# Nanobody mutations against a PilZ domain-containing protein

Target, a PilZ domain-containing protein: MNRLRFLRSPSPAPRPRRFAYPVPWRVDRSAAPHLRLVNDGREPLSGVTVSVAGGSRLRVSGPSSVQPGEAVRASVSGRHPERDTVLVVRWFPPDGREYLWQISL

Starting nanobody (both chains numbered sequentially): QVQLQESGGGLVQAGGSLRLSCAASGSNVSFNFMGWYRQAPGKQRELVAVIYNGKPFYADSVKGRFTISRDNAKNTVYLQMDSLRPEDTAVYYCNAGLSPYYAESYWGQGTQVTVSS

This is the structural model for those sequences.
């Protein structure tokens, strides 16, 4: 079987507590307002979407299934994106639960 | 350990108003964020409004018609929905999180809002 990465789990990281799970995203703001959301966790994340609230517009590119080390790019435009923007990141880790996380620029 | 309960949904004619409530119980901590989402049949759950760092933010589709507010003492978030349209018909869910460093999904069971033309 030549797809070992996808057919075998890596060595388990410490499991999150039942009501908490460390956010797997690293936000690279070095080219803000163009953000990279990097999966710094150890598991693939599926159904990945980014939504925007506030006065800004959002363009998202990248895979909806984000492997460890992969990224989604979020480009924000608007009059004052640094103060008028909340992004909501939505994903499903392998346990199938829906998670949300809110960030600002 | 934390439970969220939505209420206030119902059937209303287009142009009408509803006020949704979401009460949190089972924990005595302030939530880092609270928000409203909705899901119409056959569609993905979509963002409606959030309170983030004490400020309200809205999706474009509801701006000017919906108002989100929060009573921290009661751990309750509200969604005042005015000028309702048939396309607002959906199950409305609230969501809350305790910490920006940990992902946690506290979802209510939803409340149905139906807007007739």
């Amino acid at each position: 079987m030549n797809r070992l990465r996808f057919l075998r789990s890596p060595s388990p990281a410490p499991r999150p507590r039942r009501f908490a799970y460390p956010v797997p995203w690293r936000v690279d703001r070095s080219a803000a307002p163009h953000l990279r959301l990097v999966n710094d966790g150890r598991e693939p994340l599926s159904g990945v979407t980014v939504s925007v609230a506030g006065g800004s517009r959002l363009r998202v590119s990248g895979p909806s299934s984000v492997q460890p080390g992969e990224a989604v790019r979020a480009s924000v435009s608007g009059r004052h994106p640094e103060r008028d923007t909340v992004l909501v990141v939505r994903w499903f880790p392998p346990d199938g639960r829906e998670y949300l996380w809110q960030i600002s620029l | 350990q934390v439970q969220l309960q939505e209420s206030g949904g119902g059937l209303v004619q287009a142009g009408g108003s509803l006020r949704l409530s979401c009460a949190a119980s089972g924990s005595n901590v302030s939530f880092n964020f609270m928000g409203w989402y909705r899901q119409a049949p056959g569609k993905q759950r979509e963002l409606v409004a959030v309170i983030y760092n004490g400020k309200p933010f809205y999706a474009d589709s509801v701006k000017g018609r919906f108002t989100i507010s929060r009573d921290n003492a009661k751990n309750t978030v509200y969604l005042q929905m005015d000028s309702l349209r048939p396309e607002d018909t959906a199950v409305y869910y609230c969501n809350a999180g305790l910490s920006p460093y940990y992902a946690e999904s506290y979802w209510g069971q939803g409340t149905q809002v139906t807007v007739s033309s």

Nothing here was measured; every structure and every effect on binding is a prediction.

## Trial 1: Y52->K

Y52->K left predicted binding essentially unchanged. In the nanobody's CDR2, tyrosine had rested against target V86, Q102 and I103, whereas lysine hydrogen-bonded to target S104. The polar contact may have offset the lost packing. The starting design remained the template for further mutations.

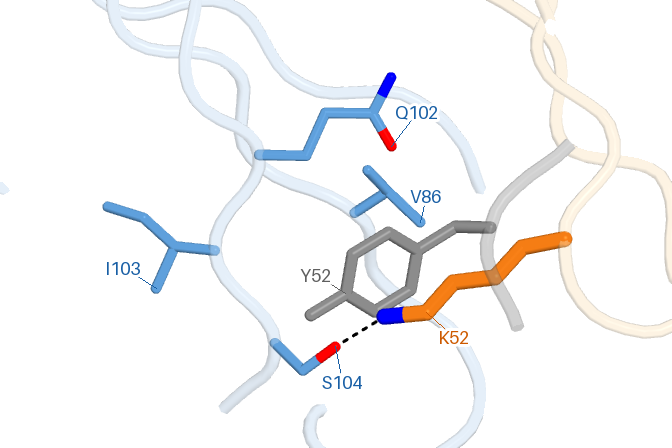
Y52->K near target V86, Q102, I103 and S104, with the old side chain gray, the new one orange and target residues blue. Dashes in these pictures mark polar contacts in a single prediction; the discussion ignores those that don't recur across predictions.

## Trial 2: V50->Y, A59->L, Y102->E

These mutations brought a large predicted loss. In the template, CDR2's V50 touched target Q102, A59 grazed the surface, and CDR3's Y102 lay against target A20, Y21 and P22. The mutant could not be placed reliably on the target, so contacts offered no explanation.

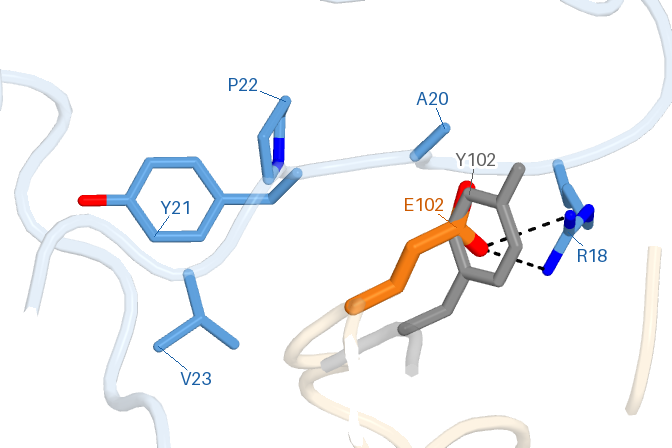
Y102->E beside target A20, Y21 and P22.

## Trial 3: P100->H, A103->L, E104->P

Predicted binding fell sharply with this CDR3 combination. Binder position 100 lost its backbone hydrogen bond to target W101. A103 had bonded to target Y21 and nestled among Y21, W91 and Y99; leucine met target F19 instead, while the new proline touched target R97. Leaving that aromatic cluster was plausibly costly.

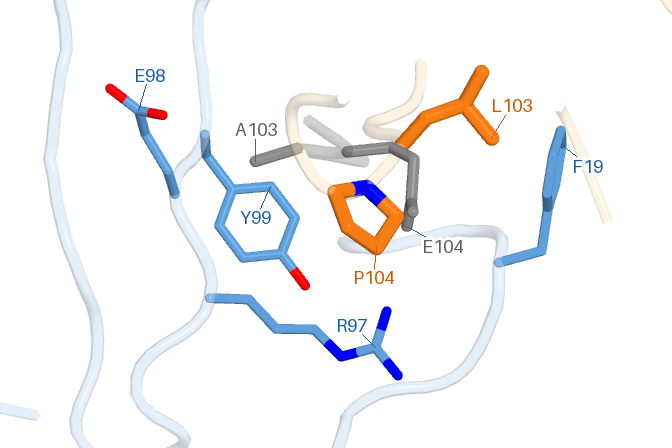
A103->L and E104->P near target F19, R97 and Y99, with the old binder overlaid on the new pose.

## Trial 4: Y52->H, G97->Q, P100->E

Together these gave a predicted gain and became the template. In CDR3, G97 had made no stable contact, but glutamine lay against target Q102 and hydrogen-bonded to its side chain and backbone, as an amide is well suited to do. Binder E100 kept the backbone bond to target W101, H52 only brushed target S104, and F33 gained contact with target V86 and I103. The glutamine seemed the likeliest contributor, though this trial did not isolate it.

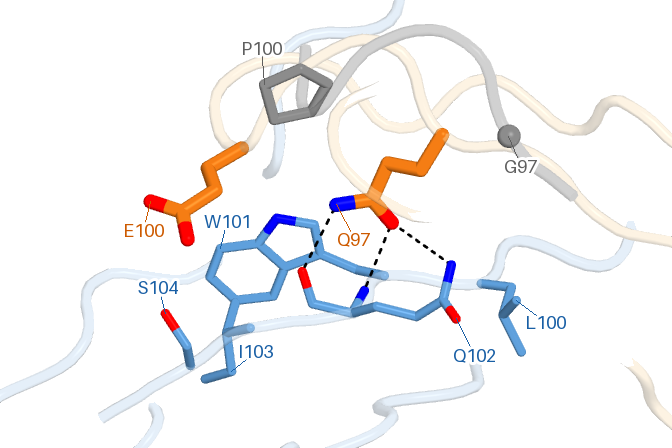
P100->E and G97->Q along target L100 to S104.

## Trial 5: F33->Y

F33->Y made no appreciable difference to predicted binding and was not retained. The CDR1 ring still touched target V86, Q102 and I103, and tyrosine added hydrogen bonds to target S104. Such bonds may merely replace those made with water.

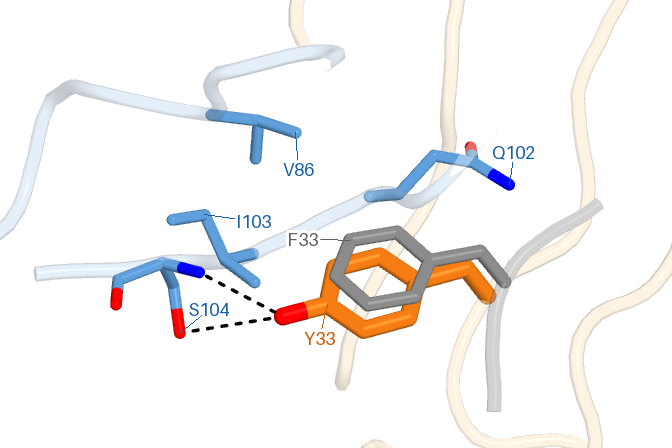
F33->Y beside target V86, Q102, I103 and S104.

## Trial 6: Q97->I

A large predicted loss followed Q97->I. Isoleucine touched target L100, but its hydrocarbon side chain could not reproduce glutamine's hydrogen bonds to target Q102. Binder N95 also lost its bond to that residue, suggesting that the glutamine supported a wider polar network.

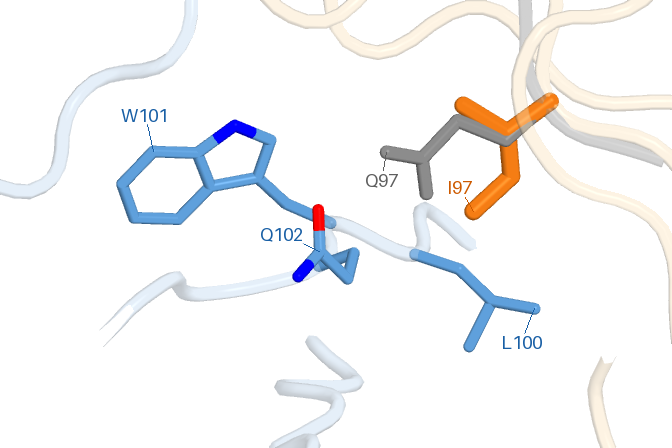
Q97->I near target L100 and Q102, with the old binder superimposed on the new pose.

## Trial 7: F33->S, Q97->Y, Y106->D

This set reduced predicted binding. Binder S33 traded the ring's packing for a hydrogen bond to target Q102, while Y97 touched that residue without bonding to it. CDR3 position 106, previously uninvolved, formed a salt bridge with target R18, apparently too little compensation.

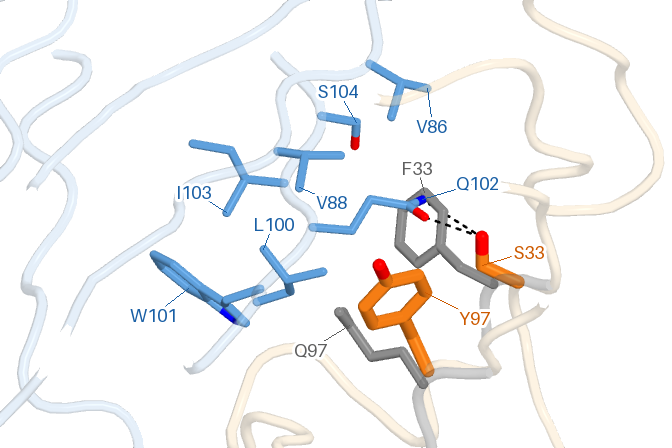
Q97->Y and F33->S around target V86, Q102 and I103.

## Trial 8: F33->L, Y101->W, A103->R

The outcome was a steep predicted loss. The nanobody shifted, L33 retained only target Q102, and W101 in CDR3 lacked the earlier backbone bond to target V23. Binder R103 left the aromatic cluster for target V23 and W25, perhaps being too long and polar for alanine's niche.

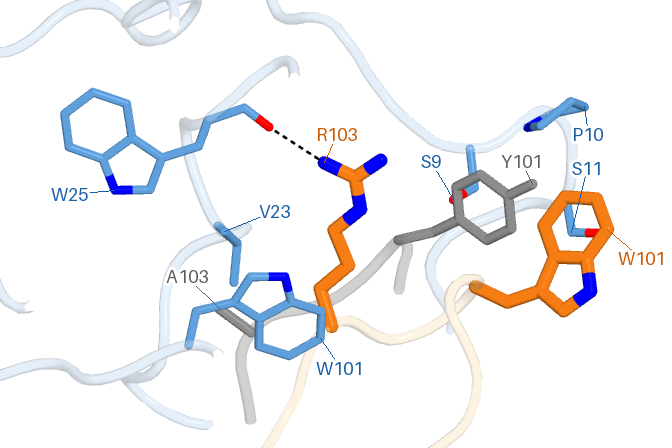
A103->R and Y101->W near target S11, V23 and W25, with the old binder laid over the new pose.

## Trial 9: F57->G, Y101->L, Y106->H

Predicted binding was greatly reduced. CDR2's F57 had covered target A53, G54, D84, T85 and V86, a patch that glycine, lacking a side chain, scarcely reached. Binder L101 preserved the backbone bond to target V23, and H106 grazed target F19, making the missing ring the main suspect.

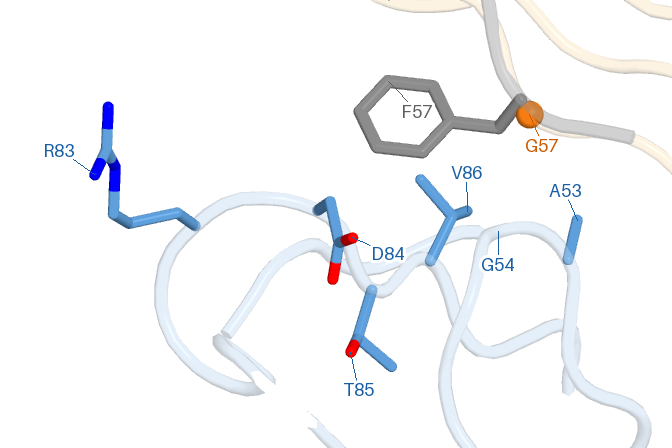
F57->G over target A53, G54 and D84 to V86.

## Trial 10: V29->Y

With V29->Y, predicted binding stayed about level, and so the template stood. Neither side chain at this CDR1 position made lasting contact with the target, so the added aromatic surface apparently went unused.

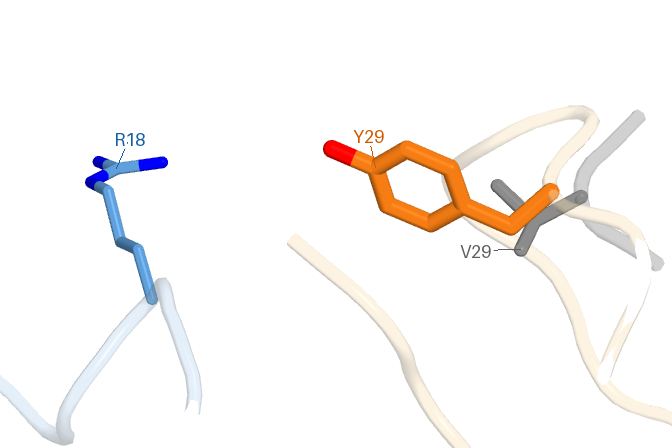
V29->Y, shown with target R18.

## Trial 11: V50->F, Y101->V, Y106->D

Combining these produced a predicted loss. Binder F50 lost valine's contact with target V86, V101 kept the backbone bond to target V23, and D106 formed salt bridges with target R15 and R17. The nanobody moved and F57 parted from target D84 and T85, possibly outweighing the new charge pairs.

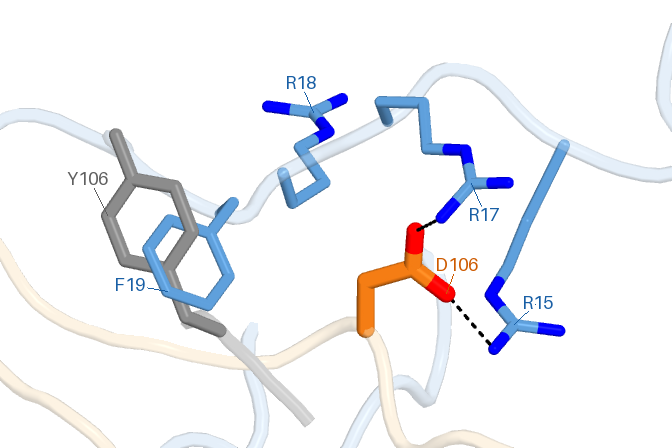
Y106->D near target R15 and R17, with the old binder overlaid on the new pose.

## Trial 12: Q97->L

Q97->L cut predicted binding substantially. Leucine only skimmed target L100 and Q102, the position's hydrogen bonds vanished, and the pose changed. As with isoleucine, similar bulk seemed no substitute for the amide.

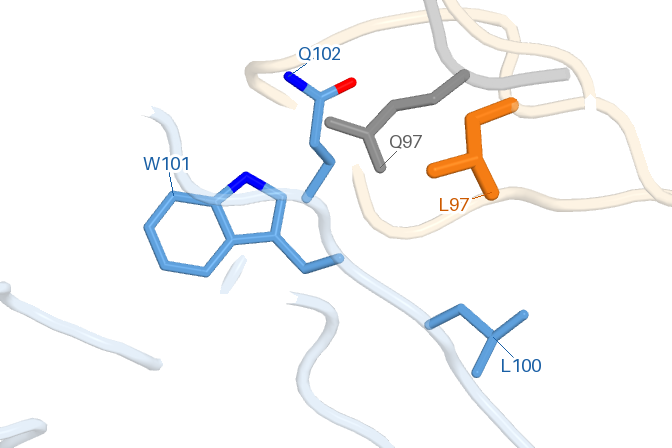
Q97->L beside target L100, W101 and Q102.

## Trial 13: Q97->Y, E100->W, S105->H

A large predicted loss resulted from these CDR3 mutations. Binder Y97 bonded to the backbone of target Q102 but not its side chain. Binder W100 kept the backbone bond to target W101, while H105 exchanged a bond to target E98 for contact with target Y99 and L100. The extra bulk may have loosened the fit, since binder F33 and Y37 both lost packing.

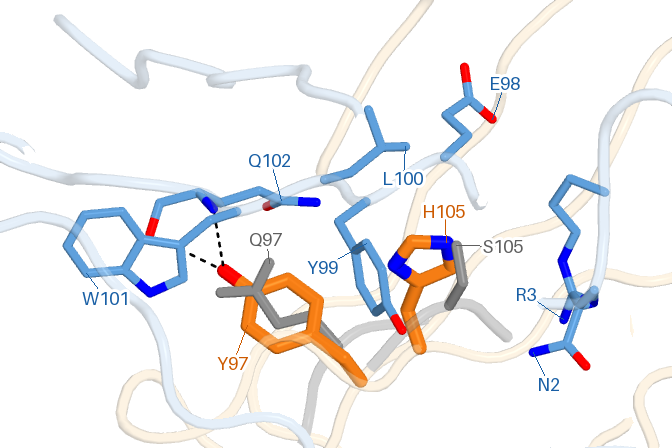
Q97->Y and S105->H along target E98 to Q102.

## Trial 14: F57->M

Predicted binding declined with F57->M. Methionine reached the same target residues as phenylalanine, namely A53, G54 and D84 to V86, so contacts alone did not explain this. A flat, rigid ring may cover that patch better than a flexible chain.

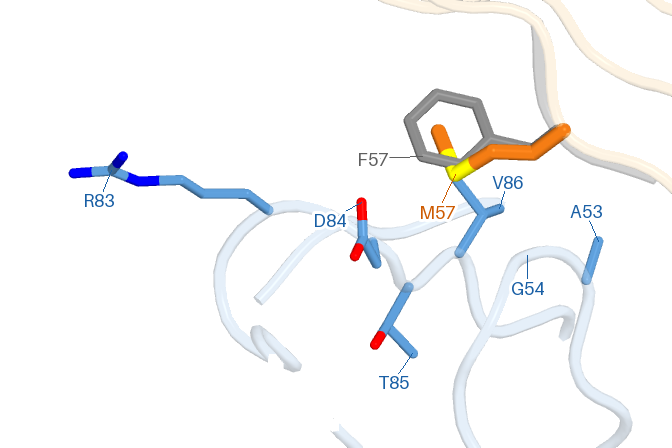
F57->M against target A53, G54 and D84 to V86.

## Trial 15: F57->K, Y101->H, Y106->L

These mutations caused a major predicted loss. Binder K57 reached most of the ring's patch but missed target T85, and formed no salt bridge with target D84. Binder H101 maintained the backbone bond to target V23, and L106 made no stable contact. Removing the ring was again a plausible cause.

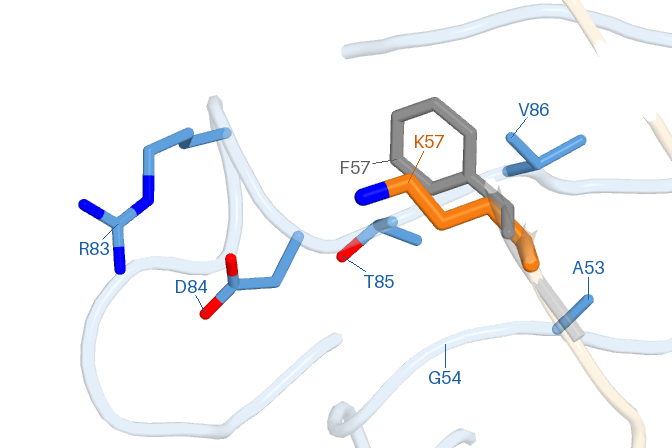
F57->K near target A53, G54, D84 and V86.

## Trial 16: A103->P

A103->P improved predicted binding and was carried into the template. Proline, having no backbone NH, gave up alanine's hydrogen bond to target Y21, yet stayed among target Y21, W91 and Y99 and added V23. The pose shifted, and binder R45 lost its salt bridge to target E98. A compact ring probably suited this aromatic niche and may have stiffened CDR3.

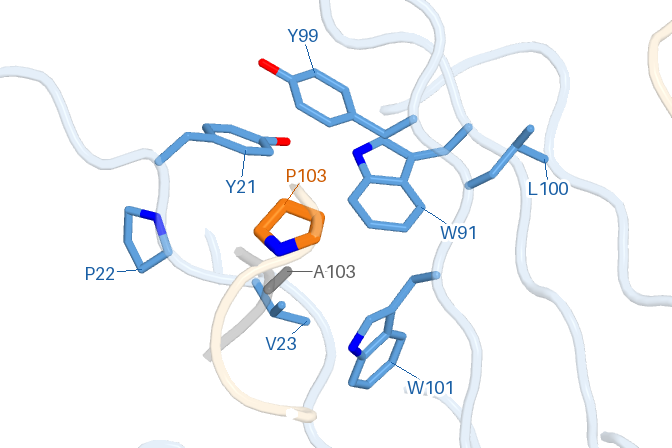
A103->P among target Y21, V23, W91 and Y99.

## Trial 17: N32->Y, Q97->A, P103->A

Here predicted binding was reduced. CDR1's new Y32 merely brushed target Q102 and S104, and binder A97 lost glutamine's hydrogen bonds. Binder A103 regained the backbone bond to target Y21 but packed less widely than proline. Earlier single mutations suggested that the changes at both 97 and 103 contributed.

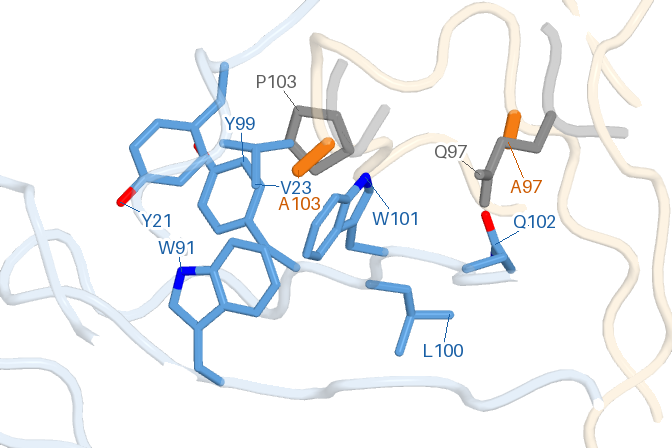
P103->A and Q97->A near target Y21, W91, Y99 and Q102.

## Trial 18: Y101->D

Y101->D yielded a predicted gain and was kept. Aspartate lost the backbone bond to target V23 and hardly touched it, so the benefit was probably indirect. In the shifted pose, binder E100 formed a salt bridge with target R29, Y102 made a backbone bond to target W101, and E104 settled against target Y99.

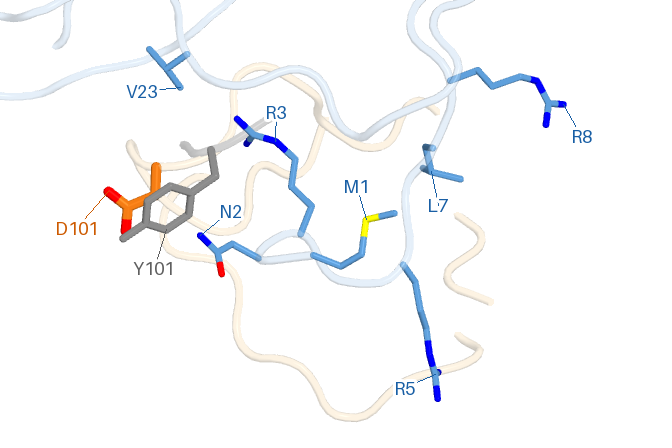
Y101->D with target V23, R3, R5 and R8.

## The final design

The best design carried Y52->H, G97->Q, P100->E, Y101->D and A103->P. It had a confidently modelled interface and a large predicted gain over the starting nanobody.

Final sequence: QVQLQESGGGLVQAGGSLRLSCAASGSNVSFNFMGWYRQAPGKQRELVAVIHNGKPFYADSVKGRFTISRDNAKNTVYLQMDSLRPEDTAVYYCNAQLSEDYPESYWGQGTQVTVSS

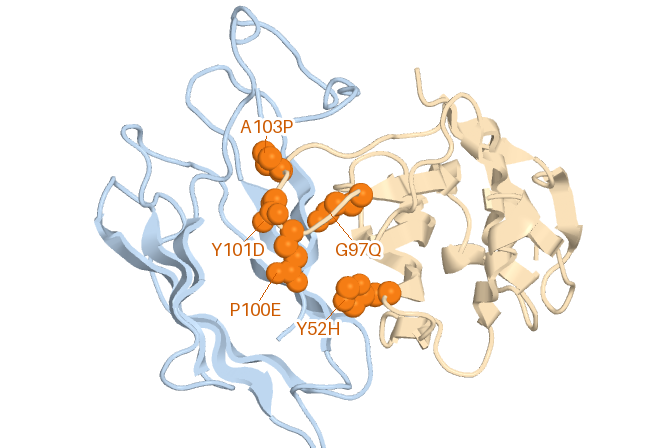
The final complex, with the target pale blue, the binder pale orange and the mutated side chains as orange spheres.

## What this target wants from a binder

The predictions favored glutamine at binder position 97, bonding to the side chain and backbone of target Q102 with support from binder N95 and Y37. They also favored phenylalanine at 57, across target A53, G54 and D84 to V86, and proline at 103, among target Y21, W91 and Y99.

Aspartate was preferred at binder position 101, apparently for repositioning CDR3 so that E100, never tested alone, paired with target R29. Either phenylalanine or tyrosine served at binder position 33, while 29 and 52 tolerated the single mutations tried. Framework residues Y37, L47 and W107 covered target V88 and L100 but were never varied.

The predictions argued most clearly against aliphatic side chains at binder position 97 and against replacing the ring at 57. Bulky residues at 50 or 103 appeared only in losing combinations, as did salt bridges from 106 to the target's N-terminal arginines, so those warnings were less certain.